Mutating a minibinder for the putative hydrolase YfiT

The target was YfiT, a putative metal-dependent hydrolase from Planctomycetota. Its binding site was built from helices, loops and a little strand, and mixed aromatic side chains with charges of both signs and exposed backbone.

The target sequence, possibly one domain of the protein: MDRALIDAYESAPAKLRAAAAGLTREELTARPGPGAWSILEVVSHIADSDAISIDRMKRIVTEDNPPLLYANETAYVARLFTHDQDLEDALTLLEVGRRQWARVLRRLPDDAFTRTGTHNRRGTVTLGMLVGDYIAHIDEHLTFIHGKRANLGKPV

The starting minibinder, 64 residues long: MKSWKEAAEKLLKYPNNVAADFRMRLKQALKNGASEEELEKIVKDEFGPDTTLEEIEKLVKALE

A model of the two together, with the target as the first chain:
Amino acid sequence: MDRALIDAYESAPAKLRAAAAGLTREELTARPGPGAWSILEVVSHIADSDAISIDRMKRIVTEDNPPLLYANETAYVARLFTHDQDLEDALTLLEVGRRQWARVLRRLPDDAFTRTGTHNRRGTVTLGMLVGDYIAHIDEHLTFIHGKRANLGKPV
Amino acid sequence: MKSWKEAAEKLLKYPNNVAADFRMRLKQALKNGASEEELEKIVKDEFGPDTTLEEIEKLVKALE
């Protein structure tokens, strides 16, 4: 794995913080249509998904090909009172979680990134694949947040 | 929207509501040539058992 990806992994939450900055509660909780997530729901989802990913990566490092369970992250958004959540709490959890985990990632030997787990819906995944997947996860959501900000007249 | 394959493809194209595990599960199912029944199950597992193609179409249009 290219070790520069660890820096990208750790720095990605700052892009999300910038994208969510300066919005009112009404703007943060506005859903663009039936079933579509608000910005607060997207940020909360990213924080929850990231906590799941870090647990998976820890298990890959500490166990030998552990089972990794599918998470219904959409149900997290729908059923955990997501509009009651605090934006700063979600951003802080994401930033701190990745900072702490990046410290571990930088200390791992190169062959650790080929260690596996078995995801019960995806099959075999490696530590290196998960680092890349969760960099991409933030970037994929940023496109929508930037579009919503432009529609509000509040581009980043 | 006339098929669960079209629903899956559109959800992947407009990922605002597409969670990390769900996105990876859908991508792999499409790559493997999953049947309409398999894709319906994947989407309903995520969005609820009463989910219709019409509801997914409305969601995708809201995300475009």

All structures and binding effects described here were predicted by computer, and none was measured in a lab. Each mutant was made from the best design so far, called the template, and compared with it. Mutations were always in the binder.

The first mutant had alanine in place of Asp21 and was far less likely to bind, by the model. From the binder's second helix, the aspartate had formed a salt bridge with the target's Arg56, hydrogen bonded to His119 and the Ala71 backbone, and rested against Tyr70. A methyl group cannot make those polar bonds, which may be why this mutant had no reliable bound structure.

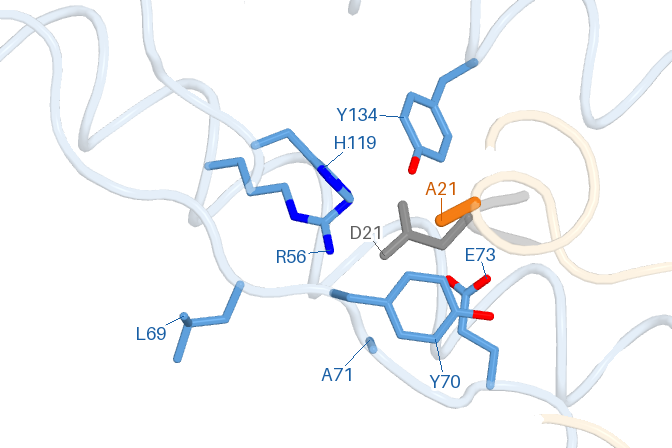
Alanine in place of Asp21, overlaid on the template's pose near target Arg56, Ala71 and His119, with the old side chain gray, the new one orange and target residues blue. Throughout, dashed lines are the polar contacts of just the one model drawn; some don't hold up in repeat predictions, and the text doesn't count them.

Tryptophan in place of Phe22, together with leucine in place of Asp45, scored far below the template. Phe22 had only grazed the target's Tyr70, while Asp45, in the third helix, had bonded to target Asn72 through its backbone. The model could not place the mutant with confidence, and these sparse contacts did not reveal which mutation was responsible.

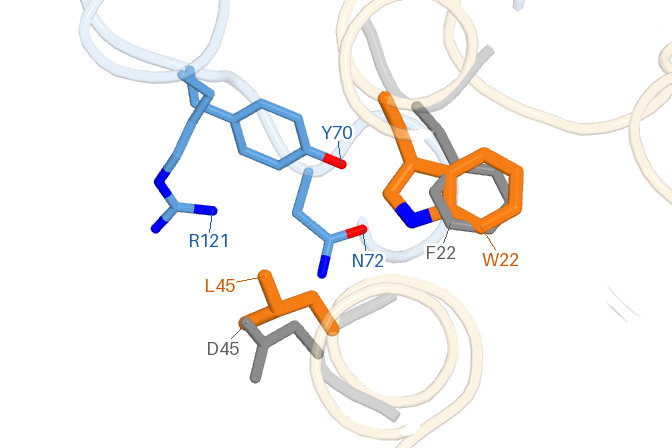
Tryptophan in place of Phe22 and leucine in place of Asp45, overlaid near target Tyr70, Asn72 and Arg121.

With serine in place of Asn17 and asparagine in place of Arg23, the design was predicted to bind far worse. Asn17, in the loop before the second helix, had hydrogen bonded to the backbone of target Gly35 and Trp37, and Arg23 had formed a salt bridge with target Glu140. No dependable complex emerged. Shorter reach, the lost charge or both could have been the cause.

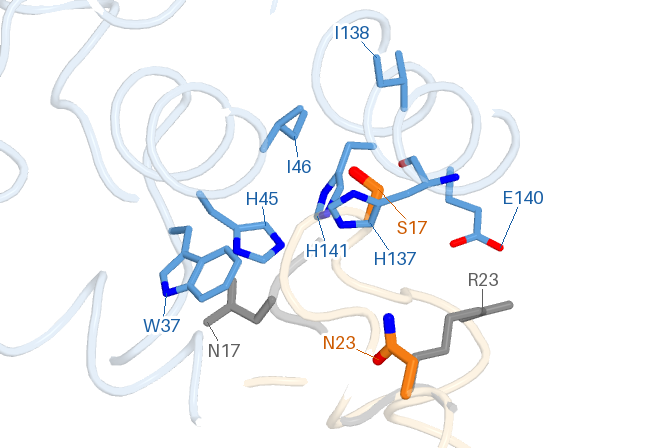
Serine in place of Asn17 and asparagine in place of Arg23, overlaid near target Trp37, His137 and Glu140.

Aspartate in place of Asn16, with glutamine in place of Leu63, gave a better predicted binder and became the template. Position 16 gave up a hydrogen bond to the target's Trp37 backbone, but lay against Trp37 and Phe144 and gained a salt bridge with Lys148. In the last helix, Gln63 touched target Ala36 as leucine had. The new charge pair seemed the likelier explanation, though neither mutation was tried alone and several other contacts shifted.

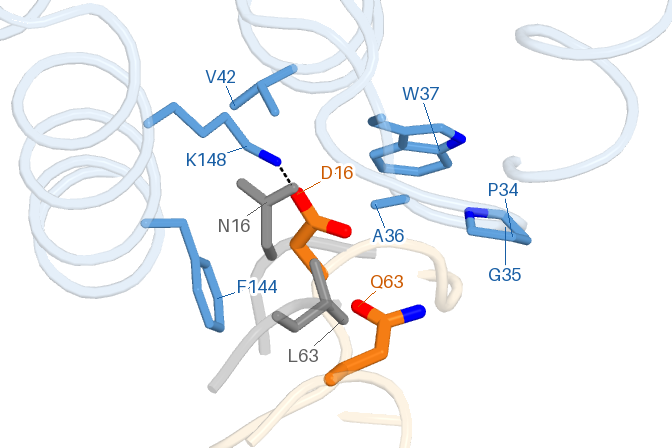
Aspartate in place of Asn16 and glutamine in place of Leu63, with target Ala36, Trp37, Phe144 and Lys148.

Histidine in place of Ala20 scored below the template. It kept alanine's backbone hydrogen bond to target Glu73 and its contact with His137, and added a hydrogen bond to Tyr134. Elsewhere, some loop contacts returned, but the binder's Arg23 lost touch with target Phe144, and its Met24 with target Asp133. The bulkier ring may have disturbed how the second helix sat.

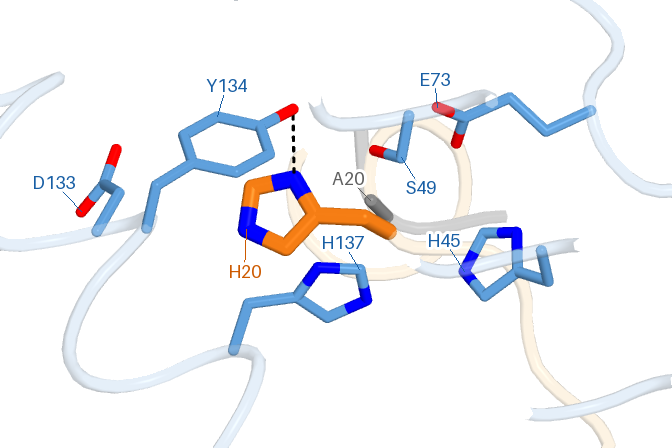
Histidine in place of Ala20, with target Glu73, Tyr134 and His137.

Proline in place of Ala19 was predicted to bind far better, and this mutant took over as the template. Alanine had leaned on the target's Glu73, whereas proline lay against Tyr70 and Thr74. Its ring offers more nonpolar surface and restricts the backbone, so it may have both improved the fit and steadied the loop at the entrance to the second helix.

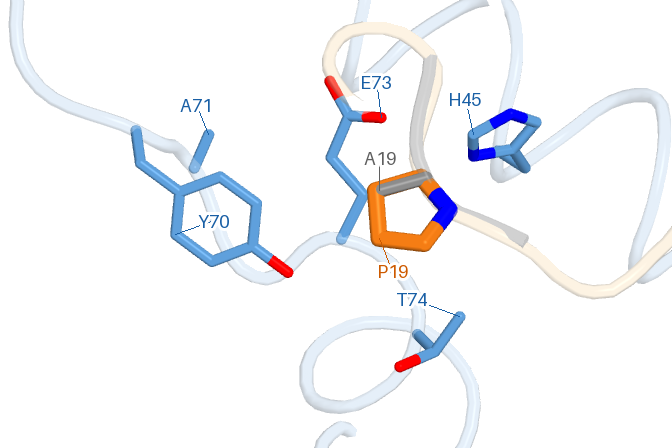
Proline in place of Ala19, with target Tyr70, Glu73 and Thr74.

Aspartate in place of Lys27 made a far poorer predicted binder. In the template, this second-helix lysine lay alongside target Glu140 and formed a salt bridge with it. The mutant had no trustworthy pose to inspect, but the reversed charge probably turned attraction into repulsion.

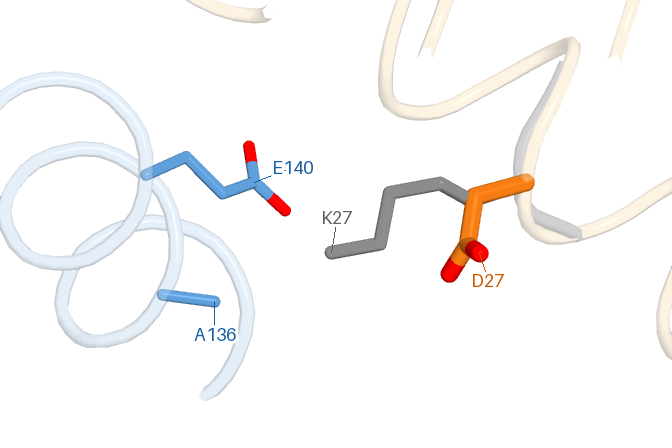
Aspartate in place of Lys27, overlaid near target Ala136 and Glu140.

With valine in place of Pro15, the design was more likely to bind, by the model, and the mutation joined the template. Both residues only brushed the target's Phe144, so direct contacts did not explain the gain. Removing this proline may have let the loop settle differently: binder Pro19 gained contact with target Glu73, while binder Asp16 and Gln63 lost theirs with target Trp37 and Ala36, respectively.

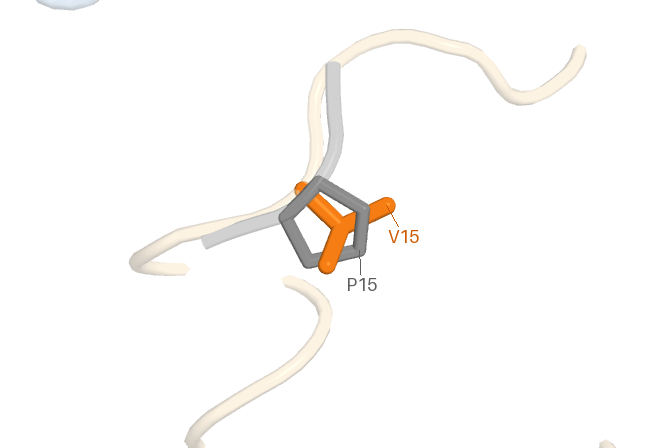
Valine in place of Pro15, with no target residue close enough to draw.

Glutamate in place of Asp45 scored about level with the template and was not kept. By this stage the position made only glancing contact with target Arg121, and the longer acid did no more.

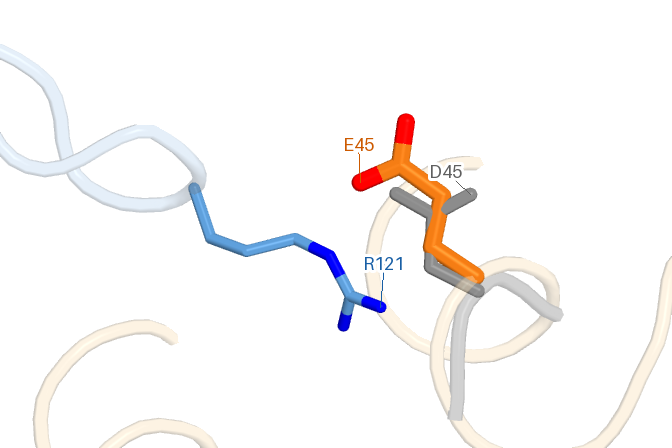
Glutamate in place of Asp45, with target Arg121.

Phenylalanine in place of Leu12 left predicted binding about the same, so the template stood. From the first helix, leucine had skimmed target Phe144, while the new ring rested on Glu140. That glutamate also traded packing with binder Lys27 for packing with Arg23, to no evident benefit.

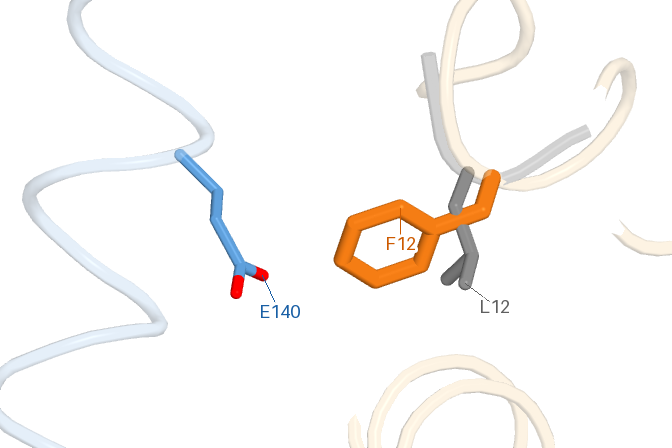
Phenylalanine in place of Leu12, with target Glu140.

The mutant with isoleucine in place of Val18 was about as likely to bind as the template, by the model, and was set aside. Either loop residue scarcely reached the target's Trp37, His45 and Thr74, so the extra carbon apparently found little to do.

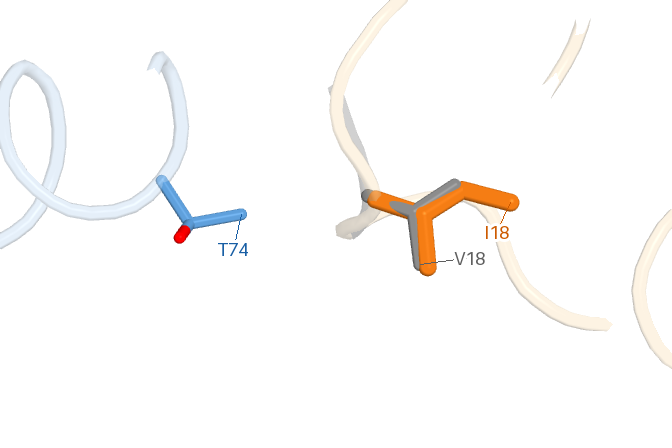
Isoleucine in place of Val18, with target Thr74.

Leucine in place of Asn17 scored on a par with the template, which kept its asparagine. Asn17 had hydrogen bonded to the backbone of target Gly35 and touched Trp37. Leucine bonded to Gly35 through its own backbone and spread across Gly35, Ala36, Trp37 and Thr74. Wider packing may have offset the loss of the polar side chain.

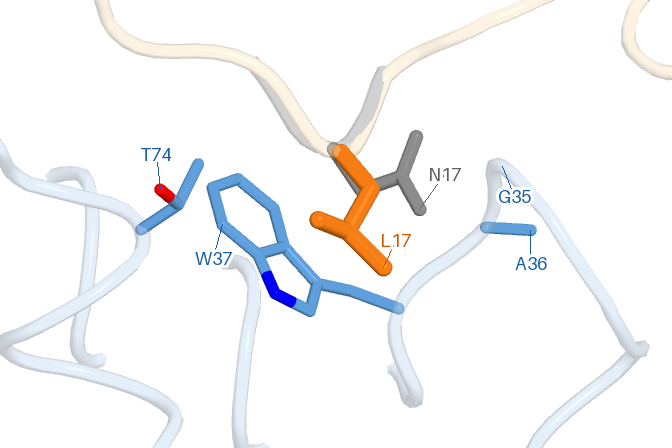
Leucine in place of Asn17, with target Gly35, Ala36, Trp37 and Thr74.

Serine in place of Asp21 was predicted to bind about equally well and was not carried forward. It lost the bonds to target Arg56, Ala71 and His119 and settled against Arg122. The contacts did not explain why this cost so little when alanine had cost so much. Serine may suit these polar surroundings better, or the improved template may have depended less on this position.

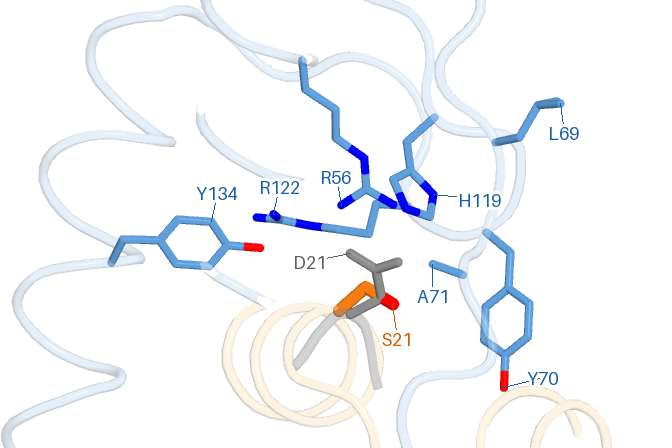
Serine in place of Asp21, with target Arg56, His119 and Arg122.

Isoleucine in place of Val15 made no real difference to predicted binding, and valine stayed. Both branched side chains sat at the fringe of the interface, hardly meeting target Phe144.

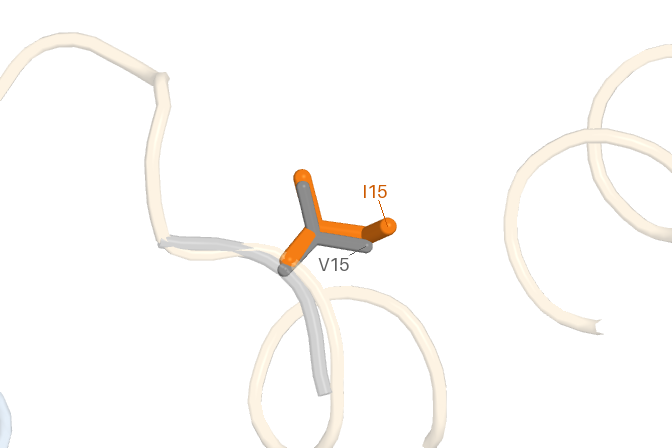
Isoleucine in place of Val15, with no target residue within drawing range.

Histidine in place of Arg25 scored much like the template and was not adopted. It preserved a hydrogen bond to the backbone of target Arg121 and packing against Arg121 and Arg122. It also removed a positive charge from beside Arg121, so that repulsion had probably cost little.

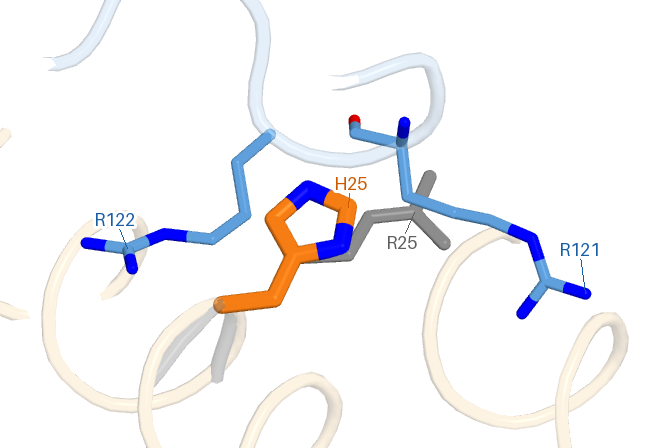
Histidine in place of Arg25, with target Arg121 and Arg122.

Aspartate in place of Met24, combined with arginine in place of Lys27, gave a poorer predicted binder. Methionine had nestled among the target's Arg122, Asp133, Tyr134 and His137. Aspartate gained a salt bridge with Arg122, but lost both aromatic contacts and put a negative charge near Asp133. Since binder Arg27 formed salt bridges with both target Asp133 and Glu140, position 24 was the likelier source of the loss, though the pair was not separated.

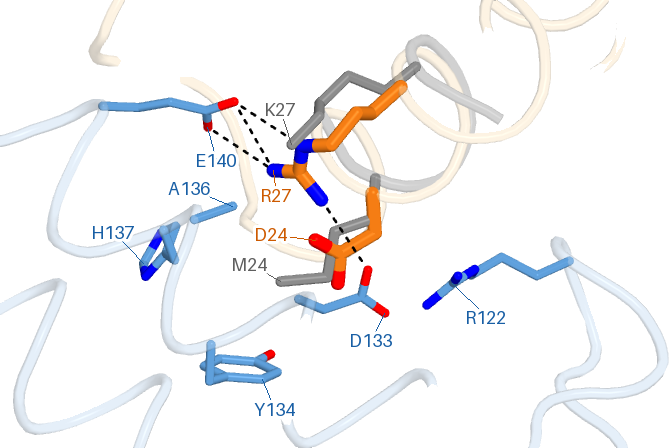
Aspartate in place of Met24 and arginine in place of Lys27, with target Arg122, Asp133, Tyr134, His137 and Glu140.

Tryptophan in place of Arg25, with methionine in place of Glu46, scored about even with the template and did not replace it. Tryptophan kept the contacts with target Arg121 and Arg122. In the third helix, methionine lost glutamate's hydrogen bond to target Tyr70, while binder Gln28 gained hydrogen bonds to target Arg122. These effects may have been small or may have cancelled.

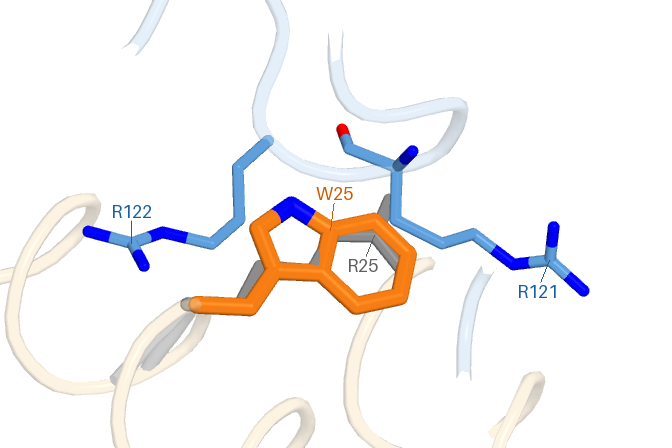
Tryptophan in place of Arg25, with target Arg121 and Arg122.

The best design overall carried valine in place of Pro15, aspartate in place of Asn16, proline in place of Ala19 and glutamine in place of Leu63. It was predicted to bind far better than the start, with a confidently modelled interface.

Its sequence: MKSWKEAAEKLLKYVDNVPADFRMRLKQALKNGASEEELEKIVKDEFGPDTTLEEIEKLVKAQE

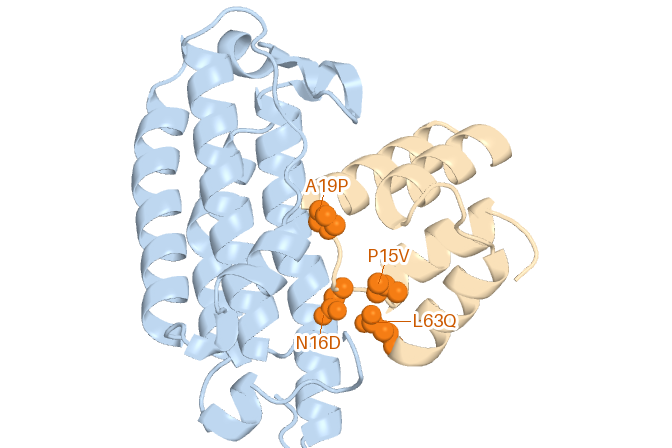
The final complex, with the target pale blue, the binder pale orange and side chains that differ from the start as orange spheres.

The predictions favored an interface carried by the binder's second helix and the loop leading into it. In the loop, the clearest preference was for proline at 19, against target Tyr70, Glu73 and Thr74. Valine or isoleucine was favored over proline at 15, and probably an acid at 16, facing target Lys148. Along the helix, the favored pattern was a small residue at 20, aspartate or serine at 21, and a positive charge at 27 beside target Glu140. Paired mutations suggested, less firmly, keeping arginine at 23 and a long nonpolar side chain at 24.

Binder positions 12, 17, 18, 25 and 45 each tolerated a substitution without predicted gain. The predictions argued against an acid at 27, histidine at 20 and, at least in the starting design, alanine at 21. An acid at 24, serine at 17, tryptophan at 22 and leucine at 45 also warranted caution, although each appeared only alongside another mutation.